# Designing a minibinder against an allophycocyanin alpha chain-like protein

The target is an allophycocyanin alpha chain-like protein from Synechococcus elongatus.

Target sequence: MPLSDRARQLLPQARLTTFQAWQTEIPAELLTRFQAAEEEQRFLTDADLVAIALACLPNANPTAARFLRDDADELIAIARADLLDRFPGITELGGALYPEARSQSCWRDCWQFLRCLSYGVAAGRADYATPAGFEALAVVYEELEVPIAAMQQAIETLLGVALKRFPPEVQAQLQPCFDTLQTGIQAIVASSNPT

Starting binder sequence: MLSRAEEREAVRRIREFLKRWLAENGPGGEIDYDELRASFERFSAGFPPEERRSARDIRELLRFIRLQAVLDVLEARERSLA

Backbone model:
């Protein structure tokens, strides 16, 4: 799919993760670890998670971040199965996620959302993404004709099953980080249906 | 939040405990991680409240992360806090 010049300029800004607000709140050594993970588009390593645990940041949960990393494929498989049940035929000829390259991009985006979420969870910070990043993503999704209702459902299922894997007190602790993604996807939906 | 000196001391205590535990229990090559985690929990029960959370997180990570990898990070962190 060809992208407009505007969408091509927005692709770098459509990366959700930002650590700008973290610079005065997180030790520089840890911030470097988050920046490296984001630049390489990877989850935090075992060494990163141990380093975060040792820093004892307020509301940090590196063990929950480890779970999101290590169970990402299983969580996405659950969300994928739920999506295909709710939107029969969406990945088949004539469906919005056809051909296979489009459906694979959808699952890759789910993985990327979990990755960004895991940074916020590890550091105990809900400000790992901003409205500006979601606004840029909305433009890119419109240009790519991403089926927004299906994407919203996949993300909501993904977040719901992930959060329920934790005890209730941990769920409450993690909720602000999960809300960032929930609110962000809702804003993308609103941008596609401005009436 | 811990000062830099307080953090370094907390890291040193954890590293020394884990190294001693490994020396006493480790020559067979296989680590009983349930026993390690139980011993560490007893050891860390006396920590100041803010340090107990860090200790709890390390204890939980030891379900999945090998002891030597944890020791390597502790050593590097202690050096960086000097």
């Amino acid at each position: 799919m060809p992208l407009s010049d505007r969408a091509r300029q927005l692709l770098p800004q459509a990366r959700l993760t930002t650590f700008q607000a973290w610079q005065t709140e997180i030790p520089a050594e840890l911030l470097t670890r988050f920046q490296a993970a984001e630049e390489e588009q990877r989850f935090l390593t075992d060494a990163d998670l141990v380093a975060i645990a040792l820093a004892c940041l307020p509301n940090a949960n590196p063990t929950a971040a480890r779970f999101l990393r290590d169970d990402a494929d299983e969580l996405i498989a659950i969300a994928r199965a739920d999506l295909l049940d709710r939107f029969p035929g969406i990945t088949e000829l004539g469906g919005a996620l056809y051909p296979e390259a489009r459906s694979q991009s959808c699952w890759r985006d789910c993985w990327q959302f979990l990755r960004c979420l895991s940074y916020g969870v590890a550091a105990g910070r809900a400000d790992y993404a901003t409205p500006a990043g979601f606004e840029a993503l909305a433009v890119v999704y419109e240009e790519l004709e991403v089926p927004i209702a299906a994407m919203q459902q996949a993300i909501e299922t993904l977040l719901g099953v992930a959060l329920k894997r934790f005890p209730p007190e941990v769920q409450a602790q993690l909720q602000p980080c999960f809300d960032t993604l929930q609110t962000g996807i809702q804003a993308i939906v609103a941008s596609s249906n401005p009436t | 939040m811990l000062s830099r000196a307080e953090e370094r001391e907390a890291v040193r205590r954890i590293r020394e405990f884990l190294k001693r535990w490994l020396a006493e229990n480790g020559p067979g090559g296989e680590i009983d991680y349930d026993e390690l985690r139980a011993s560490f929990e007893r050891f860390s029960a006396g920590f100041p409240p803010e340090e107990r959370r860090s200790a709890r997180d390390i204890r939980e990570l030891l379900r999945f992360i090998r002891l030597q990898a944890v020791l390597d990070v502790l050593e590097a962190r202690e050096r960086s806090l000097a």

All structures and binding changes described here are computed, not measured in the lab.

## Step 1: Arg53→Glu and Glu60→Gln

Would ordering Arg53→Glu with Glu60→Gln give a better binder than the reference, the best design so far?

Prediction: No, a far worse one.

In the binder's third helix, Arg53 hydrogen-bonds to the backbone of target Cys56, Leu57 and Ala60, while Glu60 rests on target Thr63. The variant has no reliable bound pose. Glutamate cannot donate arginine's hydrogen bonds, a plausible cause, though either mutation could contribute.

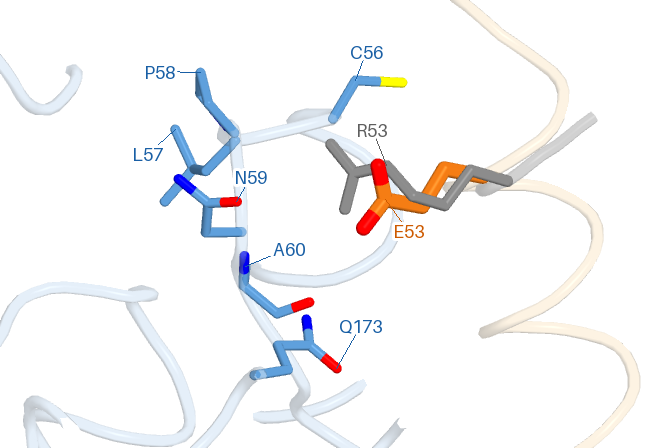
Arg53→Glu near target Cys56, Leu57 and Ala60, with the old side chain gray, the new one orange and target residues blue. Dashes in these pictures mark polar contacts in a single prediction; some don't hold up in repeat predictions, and the text doesn't count them.

## Step 2: Leu61→Tyr

How does the Leu61→Tyr variant fare against the target, compared with the reference?

Prediction: It fares far worse.

Binder Leu61, in the third helix, sits against target Leu49, Val50 and Thr63. With tyrosine, no convincing complex emerges. The large ring and its polar hydroxyl probably do not fit this mostly nonpolar site.

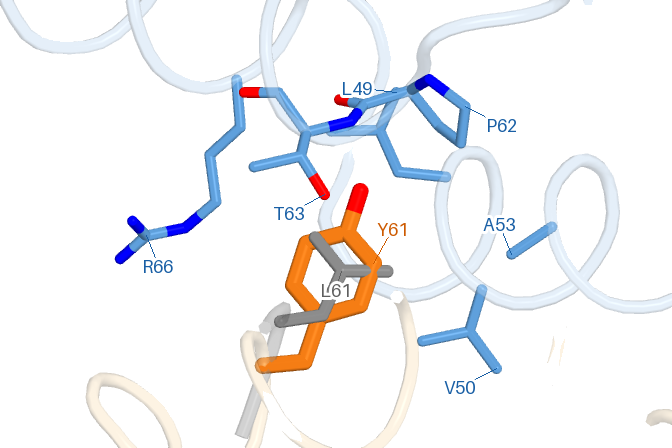
Leu61→Tyr among target Leu49, Val50, Pro62 and Thr63.

## Step 3: Met1→Val and Arg53→Val

Is the variant with Met1→Val and Arg53→Val likely to gain or lose affinity?

Prediction: Likely to lose a great deal.

Binder Met1, at the N-terminus, only grazes target Cys56 and Pro58. Valine at position 53 has neither arginine's reach nor its hydrogen-bond donors, and the pose becomes uncertain. As in step 1, losing Arg53 is the suspect, but a second mutation clouds the case.

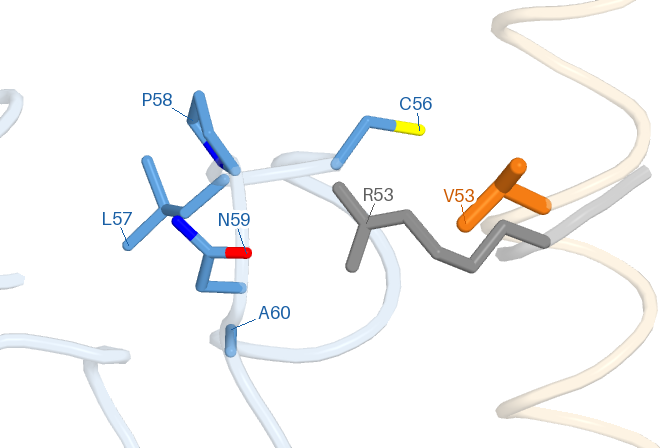
Arg53→Val beside the target loop from Cys56 to Ala60.

## Step 4: Glu7→Arg and Ile65→Ser

How is binding affected by Glu7→Arg and Ile65→Ser?

Prediction: Very negatively.

Binder Glu7, in the first helix, brushes target Leu54. Ile65, in the loop after the third helix, lies against target Asp46 and Val50. One mutation reverses a charge and the other removes nonpolar surface, and either may be why the variant cannot be placed reliably.

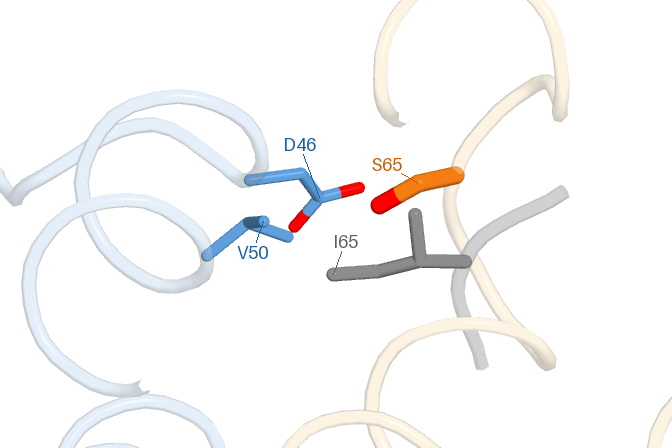
Ile65→Ser next to target Asp46 and Val50.

## Step 5: Glu60→Lys and Ile65→Val

Would Glu60→Lys with Ile65→Val make a better binder?

Prediction: No, a much worse one.

Lysine reverses the charge facing target Thr63, and valine trims one carbon from the side chain covering target Asp46 and Val50. No dependable pose remains, and the two effects cannot be separated.

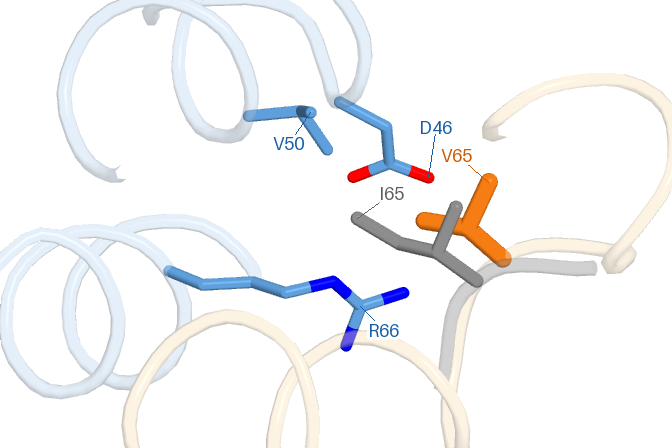
Ile65→Val with target Asp46, Val50 and Arg66.

## Step 6: Glu7→Ile

How does the Glu7→Ile variant compare with the reference?

Prediction: It fares much worse.

Isoleucine might seem a natural partner for target Leu54, which binder Glu7 hardly reaches, yet the binding pose becomes uncertain. So faint a contact does not explain so large a loss.

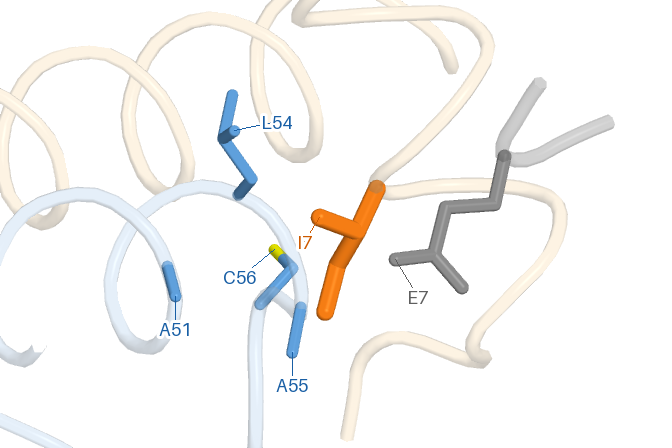
Glu7→Ile near target Leu54, with the variant laid onto the earlier design's pose.

## Step 7: Ser80→Glu

Is Ser80→Glu likely to raise or lower affinity?

Prediction: Likely to raise it greatly.

Binder Ser80, late in the fourth helix, only skims target Glu29, and the new glutamate makes no lasting target contact. The gains appear at the binder's N-terminus: Met1 settles on target Pro27, and Met1 and Leu2 form backbone-to-backbone hydrogen bonds with target Cys56 and Ala55, respectively. The benefit therefore seems indirect. This variant becomes the reference.

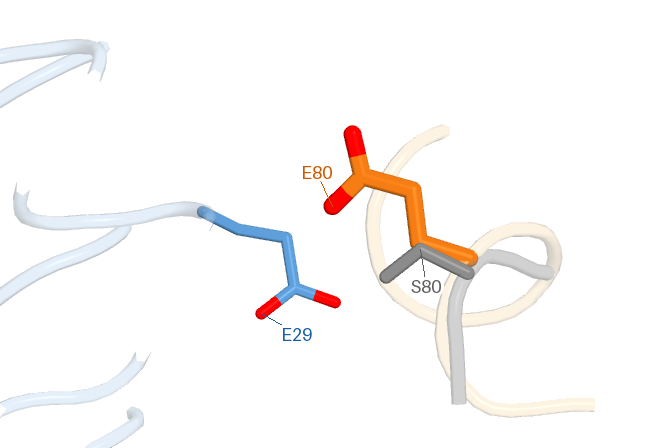
Ser80→Glu and target Glu29.

## Step 8: Asp57→Leu and Phe64→Tyr

What do Asp57→Leu and Phe64→Tyr do to binding?

Prediction: They improve it.

Both lie in the binder's third helix. Asp57 lay against target Ala53 and Pro62, and leucine keeps the Ala53 contact, plausibly suiting that nonpolar surface better than a charge. Tyr64 retains phenylalanine's contact with target Arg66 and adds Thr63. Binder Leu61 also reaches target Pro62, although Met1 and Ile58 each lose a contact. The credit belongs to the pair, and both join the reference.

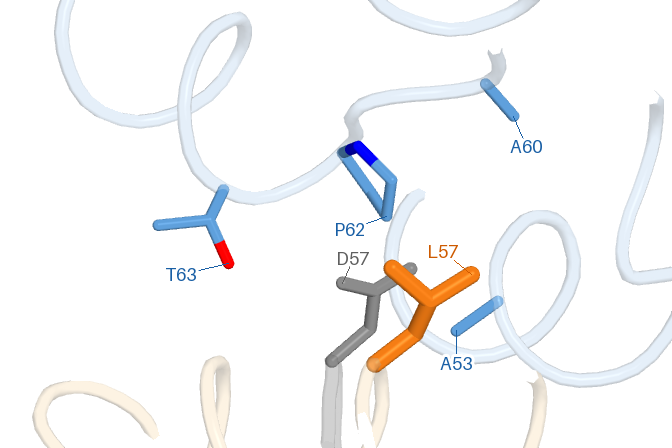
Asp57→Leu near target Ala53 and Pro62.

## Step 9: Ile58→Val and Val73→Ile

Would ordering Ile58→Val with Val73→Ile give a better binder?

Prediction: No, a far worse one.

Binder Ile58, in the third helix, covers target Ala53 and Leu54, while Val73, in the fourth, meets target Ala47 and Val50. Removing one carbon and adding another leaves no trustworthy pose, suggesting a close fit at one or both sites.

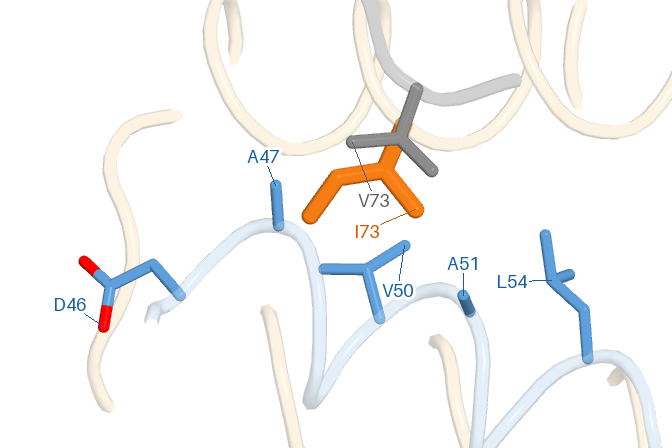
Val73→Ile near target Ala47 and Val50, with the variant laid onto the earlier design's pose.

## Step 10: Ser54→Asn

How does the Ser54→Asn variant fare against the target?

Prediction: Far worse than the reference.

Binder Ser54, in the third helix, touches target Cys56 and hydrogen-bonds to the backbone of Ala53. Asparagine still touches Cys56 but bonds to the backbone of Leu54 instead. Meanwhile binder Met1 leaves target Pro27 and Leu57, and Leu2 loses its bond to Ala55. The larger side chain may crowd this spot.

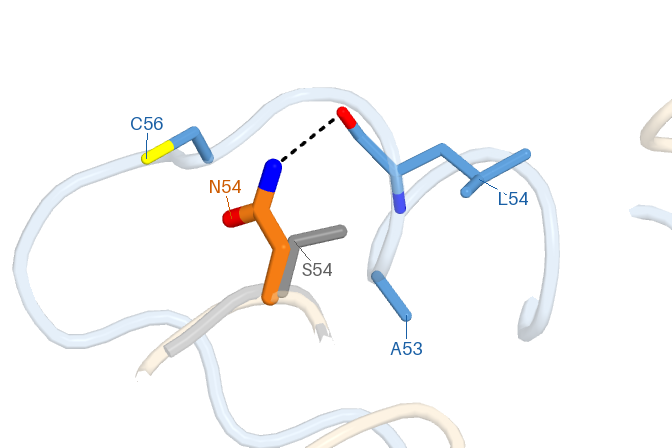
Ser54→Asn with target Ala53, Leu54 and Cys56.

## Step 11: Gln68→Asp

Is the Gln68→Asp variant likely to gain or lose affinity?

Prediction: Likely to lose affinity.

Neither side chain keeps contact with the target from this spot in the binder's fourth helix. Some contacts form elsewhere, but binder Leu2 and Arg53 lose hydrogen bonds to target Ala55 and Cys56, and Arg77 loses its salt bridge to target Glu29. Aspartate may subtly alter the binder's shape.

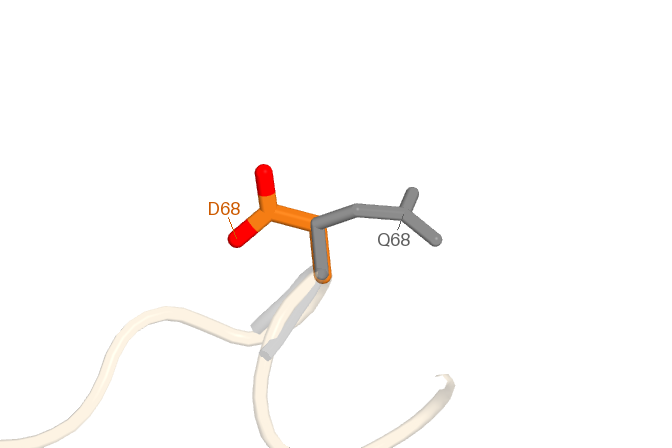
Gln68→Asp, with no target residue close enough to draw.

## Step 12: Glu60→Asn

How is binding affected by Glu60→Asn?

Prediction: Negatively.

Both side chains make only glancing contact with target Thr63, and binder Ile65 even gains a contact with target Arg66. The contacts leave this loss unexplained.

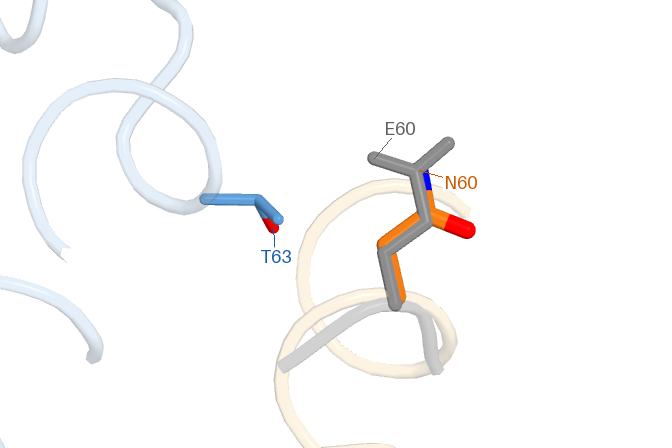
Glu60→Asn beside target Thr63.

## Step 13: Val73→Leu

Would Val73→Leu make a better binder than the reference?

Prediction: No, a worse one.

Leucine keeps valine's contacts with target Ala47 and Val50 and adds Asp46. However, binder Leu61 leaves target Leu49, Arg53 loses its bond to target Ala60, and Glu7 approaches the like-charged target Glu29. Extra bulk here may shift the whole binder, which would also fit step 9.

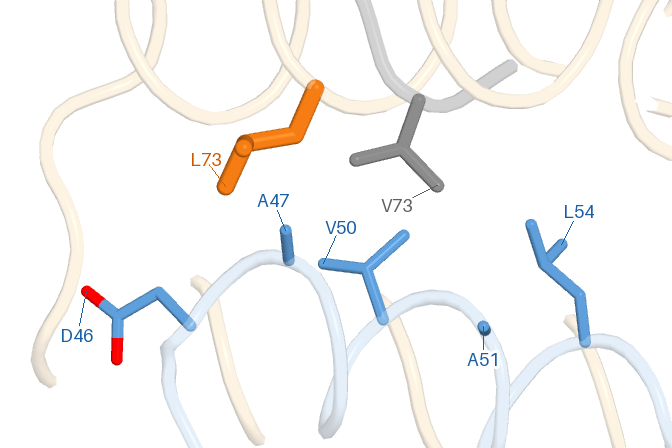
Val73→Leu against target Asp46, Ala47 and Val50.

## Step 14: Leu2→Glu and Leu61→Val

How does the variant with Leu2→Glu and Leu61→Val compare with the reference?

Prediction: It fares much worse.

Binder Leu2 rests on target Cys56 and bonds through its backbone to Ala55, while Leu61 spans target Leu49, Val50, Pro62 and Thr63. The variant has no credible pose. Valine may underfill the site that tyrosine seemed to overfill, but the new charge at position 2 could also be responsible.

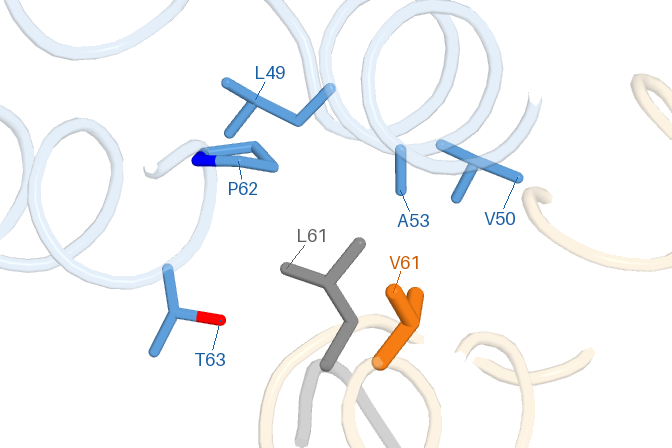
Leu61→Val among target Leu49, Val50, Pro62 and Thr63.

## Step 15: Arg53→Gln and Tyr64→Leu

Are Arg53→Gln and Tyr64→Leu likely to raise or lower affinity?

Prediction: Likely to lower it sharply.

Glutamine still touches target Cys56, but of arginine's backbone hydrogen bonds it keeps only the one to target Leu57. Binder Leu64 stays on target Arg66, bonding to it through the backbone, and trades Thr63 for Phe67. Binder Leu61 and Val70 lose target Leu49 and Val50, respectively. The thinner hydrogen bonding is a plausible cause, though neither mutation is isolated.

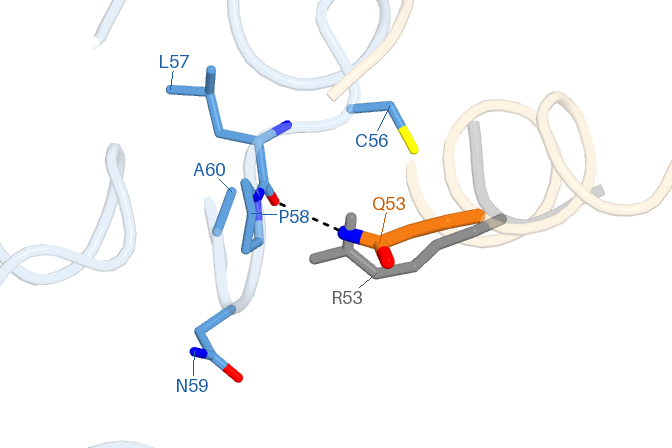
Arg53→Gln near target Cys56, Leu57 and Ala60.

## Step 16: Ala10→Phe and Ser54→Gly

What effect do Ala10→Phe and Ser54→Gly have on binding?

Prediction: A positive one.

Binder Ala10, in the first helix, had no stable target contact, whereas phenylalanine reaches target Leu54 and Cys56. Glycine gives up serine's hydrogen bond and only brushes target Ala53 and Cys56, perhaps making room for the ring. Binder Met1 gains target Ile26 and Val73 gains Ala51, although Leu2 loses its bond to Ala55. The two mutations share the credit and both are kept.

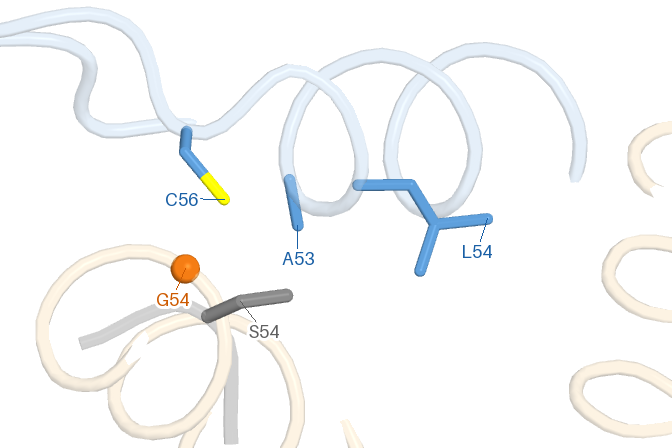
Ser54→Gly with target Ala53, Leu54 and Cys56.

## What this target wants from a binder

The best design carries Ala10→Phe, Ser54→Gly, Asp57→Leu, Phe64→Tyr and Ser80→Glu. It is predicted to bind far better than the start, with a confidently modelled interface.

Final binder sequence: MLSRAEEREFVRRIREFLKRWLAENGPGGEIDYDELRASFERFSAGFPPEERRGARLIRELLRYIRLQAVLDVLEARERELA

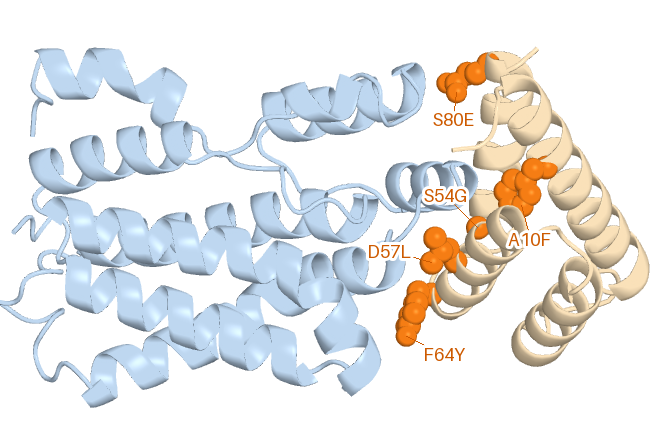
The final complex, with the target pale blue, the binder pale orange and side chains that differ from the start as orange spheres.

The predictions favor closely fitted nonpolar side chains over the target helix from Asp46 to Leu54. Binder Leu57, Ile58, Leu61, Ile65, Val70, Val73 and Leu74 supply most of this cover. They also favor an aromatic residue at binder position 10 paired with glycine at 54, and Tyr64, alongside Leu57, facing target Thr63 and Arg66.

Around that core, the favored design uses arginines. Binder Arg53 hydrogen-bonds to the backbone of target Cys56, while Arg4 and Arg77 form salt bridges with target Glu29. The binder's nonpolar Met1 and Leu2 rest on target Ile26, Pro27 and Cys56. Glu80 is favored too, although it touches the like-charged target Glu29 in the final model and its benefit appears indirect.

The predictions argue against resizing binder Leu61, enlarging Val73 or putting asparagine at position 54. Replacing Arg53 or shrinking Ile58 or Ile65 also looks risky, although each was tried only with another mutation. Binder Glu7, Glu60 and Gln68 make little or no target contact, yet a single mutation at each lowers predicted binding, so even these positions call for care.